Student: The site has a phenylalanine on a loop near the target's N terminus, surrounded by binder side chains. The target is a DUF2218 domain-containing protein from Thalassovita: MNPTVAFHPHRRIRPAVLQLHGQLNGAGQAGRFQAITQALSAQTQVLSHDPSHFYAETEFGTIEAWRARQQLRILLRSPHQSRLESMRKQVETACAGSTPAETFDWSGKP

The starting design is a helical minibinder: MSSEDLSDKALNLLIDKLVELDNGPFIINAFRKIMEEALARGEDMREVLRRSLREARREYAGLSDEVVRALEEIERELLGQ

This is the structural model for those sequences.
């Protein structure tokens, strides 16, 4: 097995950004991931999209998502709090279109 | 624990410990790809994770104490080291 040099550190300085992390737990996350990322891809510049990962740039910042079998994680990044809140609403709107009664648990005080 | 269960636990720990650190999402995604390939090939997930965690620690040694400490903590919680 020839591993890639997968962990080489990025050395570029990035601007300070604000973050929100969203989480859903439970069954059904493959379908919800697909619905959410499909809805988001119409409004974003998609940089990576596969069945377990989504990464896109928006005019407000970035949206990244990871899916496991029973968990969906979303990372929102933006230099501005109001833009970060706008992206959160986009994700919640996309999620509302996928299944009833599910809302993300957001931990936004990083 | 199954390889799928172990890979899900690893992903959750990686996100929990690394997502806010510089290079964190990059490291998380590297592990995600490594684990996906290991599952597809039927490799020993514990050995894959042990090797990958040690490789990542070497790459960040002297560059980010926070990343190294996070990886050590993940190794302990995930593999019992």
């Amino acid at each position: 097995m020839n591993p890639t040099v997968a962990f080489h550190p990025h050395r570029r300085i990035r601007p300070a950004v604000l973050q929100l992390h969203g989480q859903l737990n439970g069954a059904g996350q493959a379908g919800r991931f697909q619905a959410i990322t499909q809805a988001l891809s119409a409004q974003t510049q998609v940089l990576s999209h596969d069945p377990s990962h989504f990464y896109a740039e928006t005019e407000f910042g970035t949206i990244e998502a990871w899916r496991a079998r029973q968990q969906l994680r979303i990372l929102l990044r933006s230099p501005h709090q109001s833009r970060l809140e706008s992206m959160r609403k986009q994700v919640e709107t996309a999620c509302a279109g996928s299944t009833p009664a599910e809302t993300f648990d957001w931990s936004g005080k990083p | 624990m199954s390889s799928e269960d172990l890979s899900d636990k690893a992903l959750n720990l990686l996100i929990d410990k690394l997502v806010e650190l510089d290079n964190g999402p990059f490291i998380i995604n590297a592990f995600r790809k490594i684990m996906e390939e290991a599952l597809a090939r039927g490799e020993d997930m514990r050995e894959v994770l042990r090797r990958s965690l040690r490789e990542a620690r070497r790459e960040y040694a002297g560059l980010s104490d926070e990343v190294v400490r996070a990886l050590e903590e993940i190794e302990r919680e995930l593999l019992g080291q």

Tutor: That residue is the target's Phe7, which meets the binder's second and third helices. The first helix lies by the target's Trp66, Arg69 and Arg73. All structures and changes in binding here are computed, with no measurement to confirm them. Every mutation is in the binder, and each mutant is built on and compared with the reference, the best design so far.

Student: What happens with arginine 32 to methionine and glutamate 59 to valine?

Tutor: The predicted effect is negative. Met32 rests against the target's Ser52 and Trp66, but gives up arginine's salt bridge to Asp50 and hydrogen bond to Ser52. Val59 still touches the target's Phe7. The lost polar bonds are a plausible cause, though neither mutation appears alone.

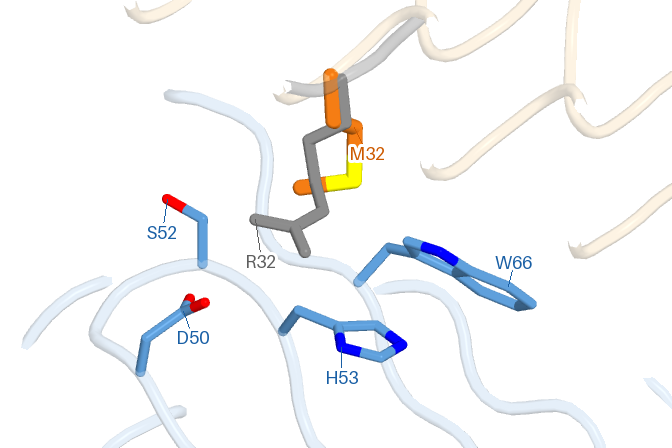
Arginine 32 to methionine near target Asp50, Ser52, His53 and Trp66, with the old side chain gray, the new one orange and target residues blue. Throughout, dashed lines are the polar contacts of just the one model drawn; the text counts only contacts that most of the models share.

Student: And aspartate 16 to tyrosine with asparagine 29 to phenylalanine?

Tutor: This mutant is far inferior by the score, and cannot be placed reliably on the target. In the reference, Asp16 pairs with the target's Arg73, while Asn29 hydrogen-bonds to its His53, Glu64 and Trp66. Tyrosine lacks the charge, and phenylalanine cannot make those bonds.

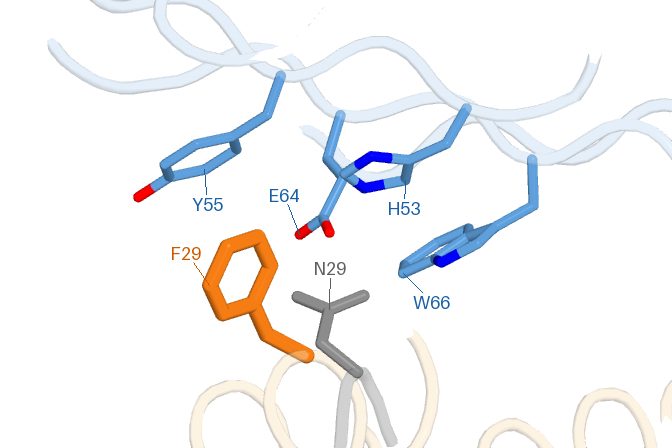
Asparagine 29 to phenylalanine beside target His53, Glu64 and Trp66.

Student: What about asparagine 29 to tryptophan and phenylalanine 31 to proline?

Tutor: The predicted effect is negative, and the binder shifts. Trp29 leaves asparagine's partners for the target's Ala6 and Phe7, while Pro31 loses phenylalanine's contact with Phe7. Proline may also distort the helix, so either mutation could be responsible.

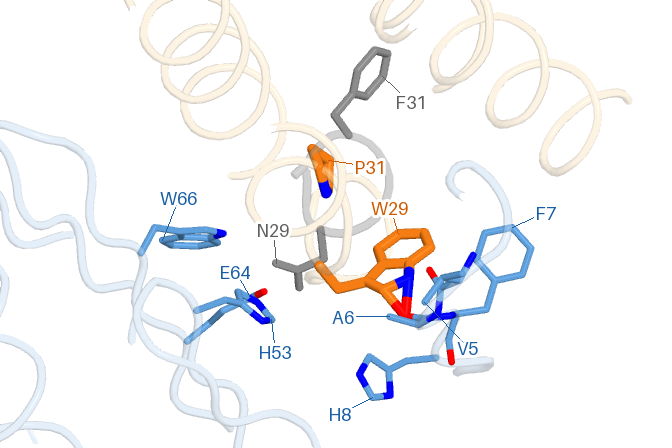
Asparagine 29 to tryptophan and phenylalanine 31 to proline, with target Ala6, Phe7, His53 and Trp66.

Student: Suppose we take isoleucine 15 to aspartate and tyrosine 60 to methionine.

Tutor: The predicted effect is strongly negative, leaving no dependable binding arrangement. Ile15 normally lies against the target's Trp66 and Arg73, where burying a carboxylate could be costly. Methionine also removes Tyr60's ring from the target's Phe7 and Pro9, along with its hydrogen bond to the Phe7 backbone.

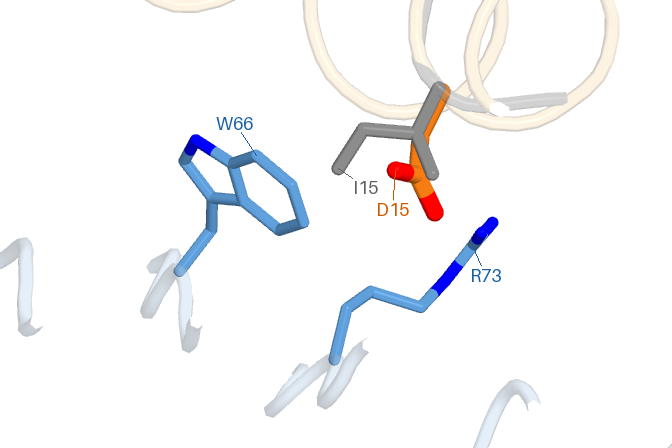
Isoleucine 15 to aspartate, overlaid on the earlier design's pose, by target Trp66 and Arg73.

Student: How about isoleucine 34 to methionine with glutamate 55 to leucine?

Tutor: The score is about unchanged. Both positions keep touching the target's Phe7, and Leu55 also reaches its Pro3. This edge of the interface seems tolerant, but the reference stays.

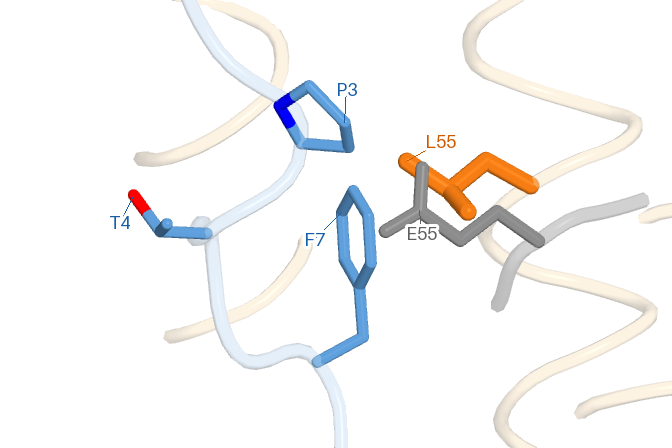
Glutamate 55 to leucine near target Pro3 and Phe7.

Student: Proline 25 to glutamine, together with glutamate 55 to asparagine?

Tutor: By the score, that is inferior. Gln25 trades proline's contact with the target's Arg77 for a hydrogen bond to Glu64. The shorter Asn55 lets go of the target's Phe7, and the binder's Val19 comes off Trp66. The new bond apparently fails to repay the lost packing.

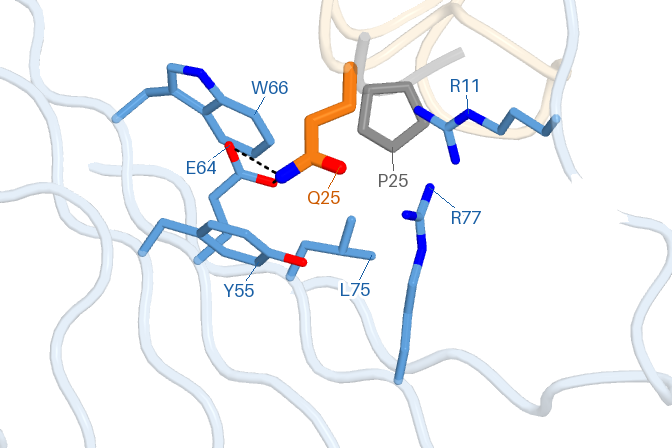
Proline 25 to glutamine near target Glu64, Trp66 and Arg77.

Student: What do valine 19 to alanine and isoleucine 28 to leucine do?

Tutor: Their predicted effect is negative. Ala19 keeps the backbone hydrogen bond to the target's Arg77 but loses valine's contacts with His21, Trp66 and Leu75. Leu28 still meets the target's Trp66, so the space left by alanine is the likelier cause.

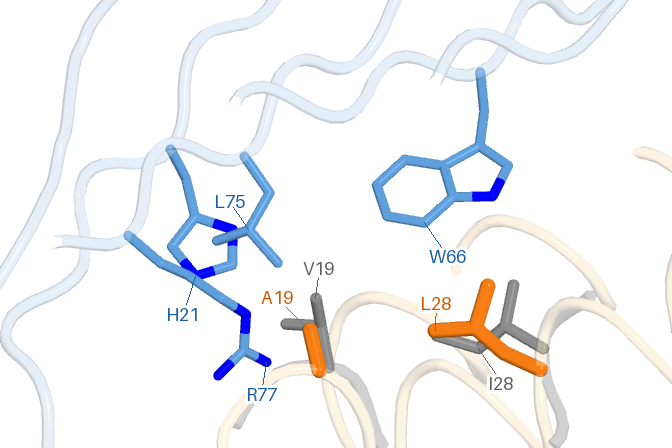
Valine 19 to alanine and isoleucine 28 to leucine, with target His21, Trp66, Leu75 and Arg77.

Student: And aspartate 5 to asparagine with leucine 63 to phenylalanine?

Tutor: The predicted effect is positive, and this mutant becomes the reference. Leu63 touches only the target's Pro9, whereas Phe63 spreads across Pro9, His10 and Arg11 and adds a backbone hydrogen bond to Arg11. Asn5 replaces a salt bridge to the target's Arg69 with a hydrogen bond. The ring's broader surface may help, but the credit belongs to the pair.

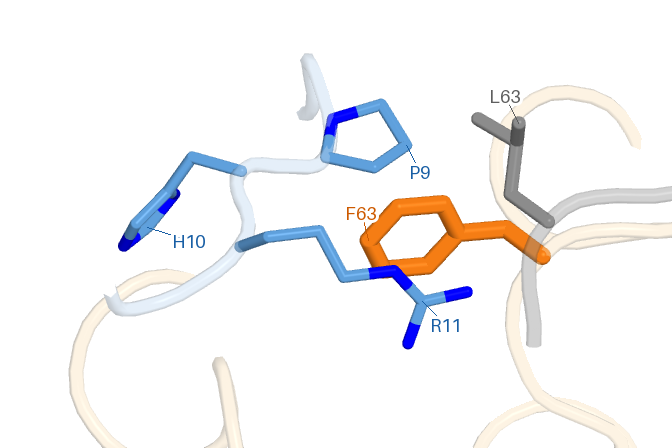
Leucine 63 to phenylalanine beside target Pro9, His10 and Arg11.

Student: What about glutamate 20 to phenylalanine on its own?

Tutor: It is superior by the score and joins the reference. Glu20 meets only the target's Gln19, through a backbone hydrogen bond. Phe20 keeps that bond and settles against the target's Gln19, His21, Leu75, Gly108 and Lys109. The ring probably covers nonpolar surface that glutamate leaves unused.

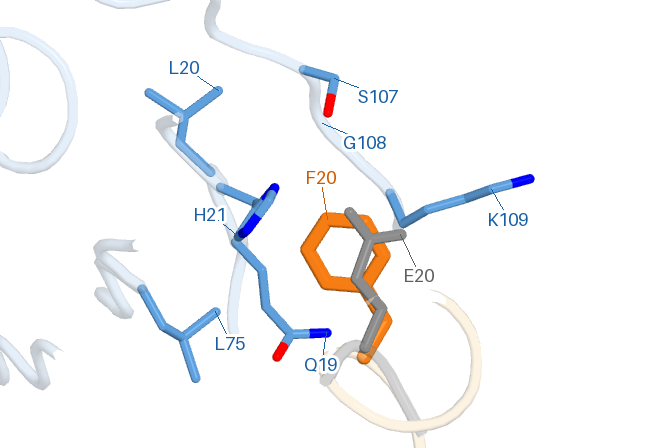
Glutamate 20 to phenylalanine among target Gln19, His21, Leu75, Gly108 and Lys109.

Student: Does phenylalanine 26 to tyrosine matter?

Tutor: The predicted effect is neutral, so Phe26 stays. Both rings contact the target's Ala6, Phe7 and His10, and tyrosine adds a hydrogen bond to the Ala6 backbone. Such a bond may merely replace one to water.

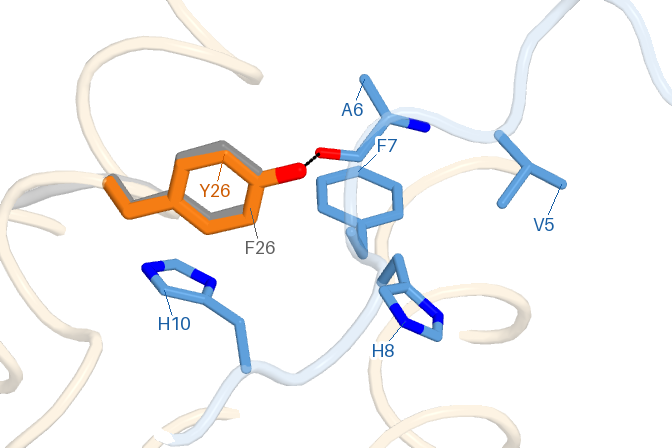
Phenylalanine 26 to tyrosine near target Ala6, Phe7 and His10.

Student: Then isoleucine 15 to aspartate with phenylalanine 20 to tyrosine?

Tutor: That mutant is far inferior by the score, with no trustworthy placement. In the reference, both side chains touch the target's His21, with Ile15 also on Trp66 and Phe20 on Leu75. Asp15 now features in two severe losses, which casts suspicion on it without clearing Tyr20.

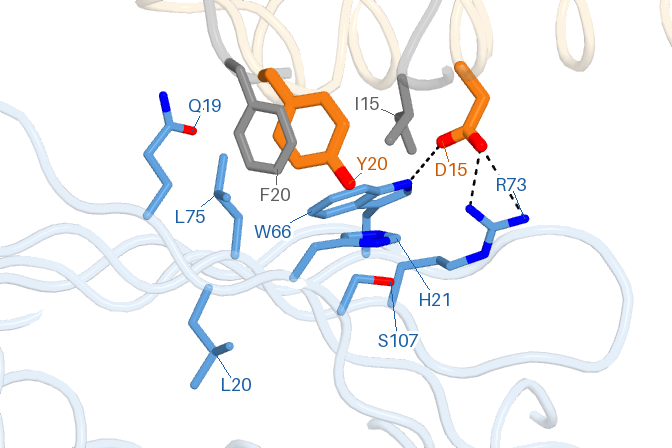
Isoleucine 15 to aspartate and phenylalanine 20 to tyrosine, with target Gln19, His21, Trp66, Arg73 and Leu75.

Student: And alanine 40 to lysine?

Tutor: The score hardly moves. Neither side chain makes lasting contact with the target, and the reference keeps alanine.

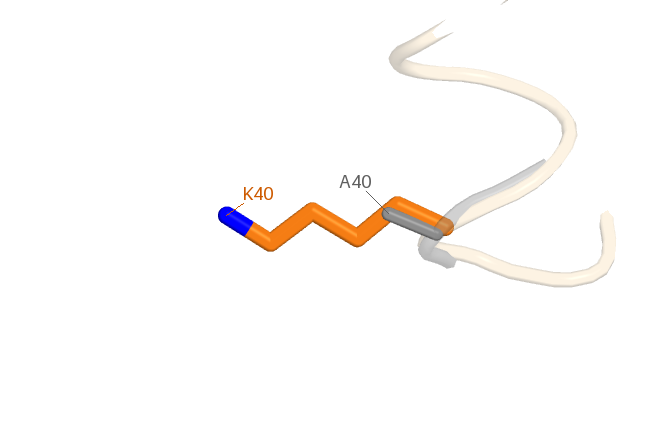
Alanine 40 to lysine, with no target residue near enough to draw.

Student: What comes of leucine 21 to tyrosine and phenylalanine 63 to histidine?

Tutor: The mutant is level with the reference by the score, and is set aside. Leu21 only grazes the target's Arg77, while Tyr21 makes a backbone hydrogen bond to it. His63 keeps the target's Pro9 but loses His10 and Arg11. Either gain and loss cancel, or those extra contacts matter little.

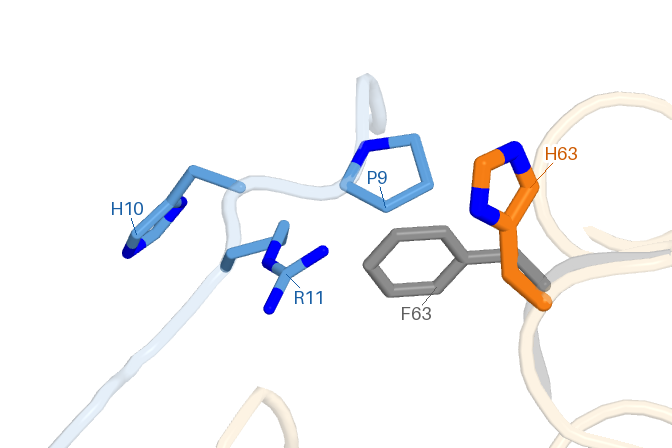
Phenylalanine 63 to histidine beside target Pro9, His10 and Arg11.

Student: Isoleucine 15 to phenylalanine with phenylalanine 63 to tyrosine?

Tutor: The predicted effect is neutral, and neither is kept. Phe15 takes over isoleucine's contacts with the target's His21, Trp66 and Arg73, although the binder's Asp16 loses its salt bridge. Tyr63 stays on the target's Pro9 and Arg11, and hydrogen-bonds to the His10 backbone.

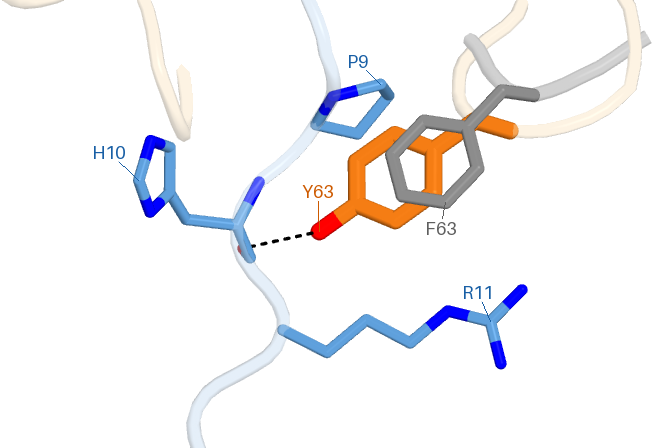
Phenylalanine 63 to tyrosine beside target Pro9, His10 and Arg11.

Student: How do isoleucine 15 to leucine and glutamate 55 to tyrosine fare?

Tutor: They score about the same as the reference, which stands. Leu15 holds the target's Trp66 and Arg73 but misses His21, and Tyr55 touches Phe7 as glutamate does. Position 15 seems to need a nonpolar side chain more than an exact shape.

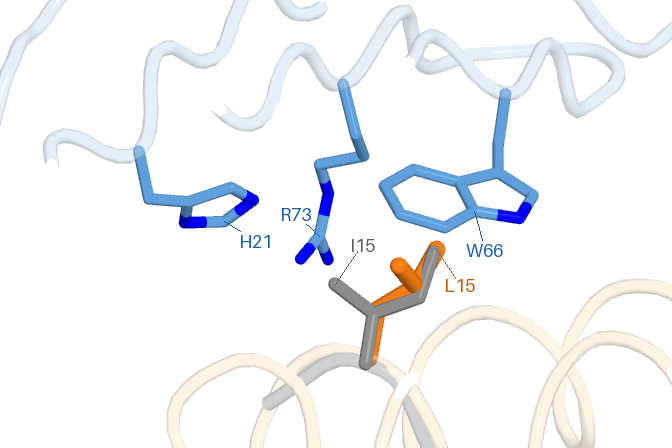
Isoleucine 15 to leucine near target His21, Trp66 and Arg73.

Student: What about serine 7 to alanine and leucine 21 to alanine?

Tutor: The predicted effect is positive, giving a new reference. The binder's position 7 makes no steady target contact before or after, and Ala21, like leucine, just brushes the target's Arg77. The contacts do not explain the gain. Alanine might stabilize the first helix, but that is conjecture.

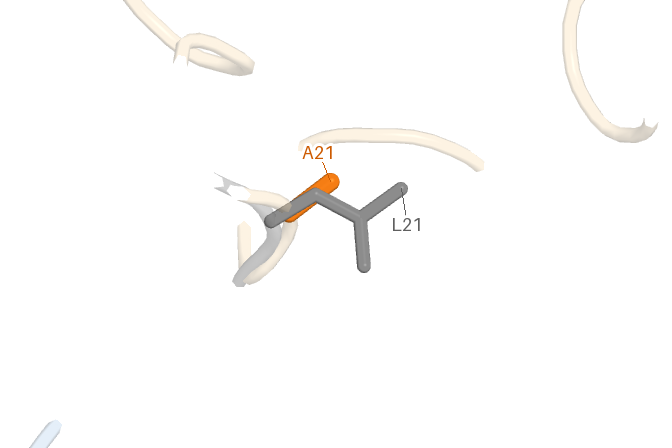
Leucine 21 to alanine, with no target residue near enough to draw.

Student: And tyrosine 60 to valine?

Tutor: The score is essentially unchanged, and Tyr60 is retained. Valine loses the hydrogen bond to the target's Phe7 backbone and scarcely reaches Phe7 or Pro9. Those contacts therefore look dispensable in this reference, which adds to the suspicion of Asp15 in the earlier mutant carrying Met60.

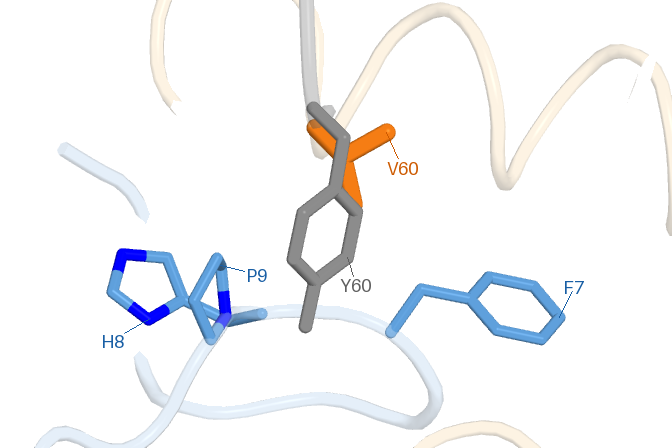
Tyrosine 60 to valine near target Phe7, His8 and Pro9.

Student: Which design is best overall?

Tutor: The current reference, which is far superior to the start by the score and has a confidently predicted interface. It carries Asn5, Ala7, Phe20, Ala21 and Phe63: MSSENLADKALNLLIDKLVFADNGPFIINAFRKIMEEALARGEDMREVLRRSLREARREYAGFSDEVVRALEEIERELLGQ

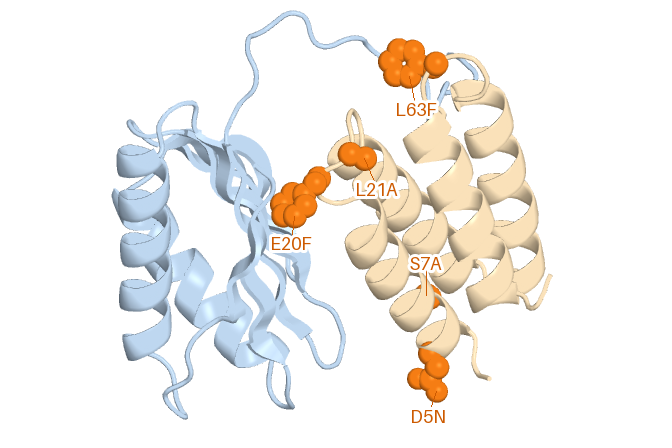
The final complex, with the target pale blue, the binder pale orange and side chains that differ from the start as orange spheres.

Student: So what does this target want from a binder?

Tutor: The predictions favor nonpolar cover over the target's His21, Trp66 and Leu75: a sizeable hydrophobic residue at binder position 15, valine at 19 and phenylalanine at 20, the only gain traced to a single mutation. They also favor a ring at 63, against the target's Pro9. The binder's Phe26, Ala30, Phe31 and Ile34 help enclose the target's Phe7, with some latitude at 26, 34, 55 and 60.

Among the binder's polar residues, they favor keeping Asn29 for the target's Glu64 and Trp66, Arg32 for its Asp50, and perhaps Asp16 for its Arg73. They disfavor aspartate at 15, alanine at 19, glutamine at 25, bulky rings at 29 and proline at 31, although each of those warnings comes from paired mutations.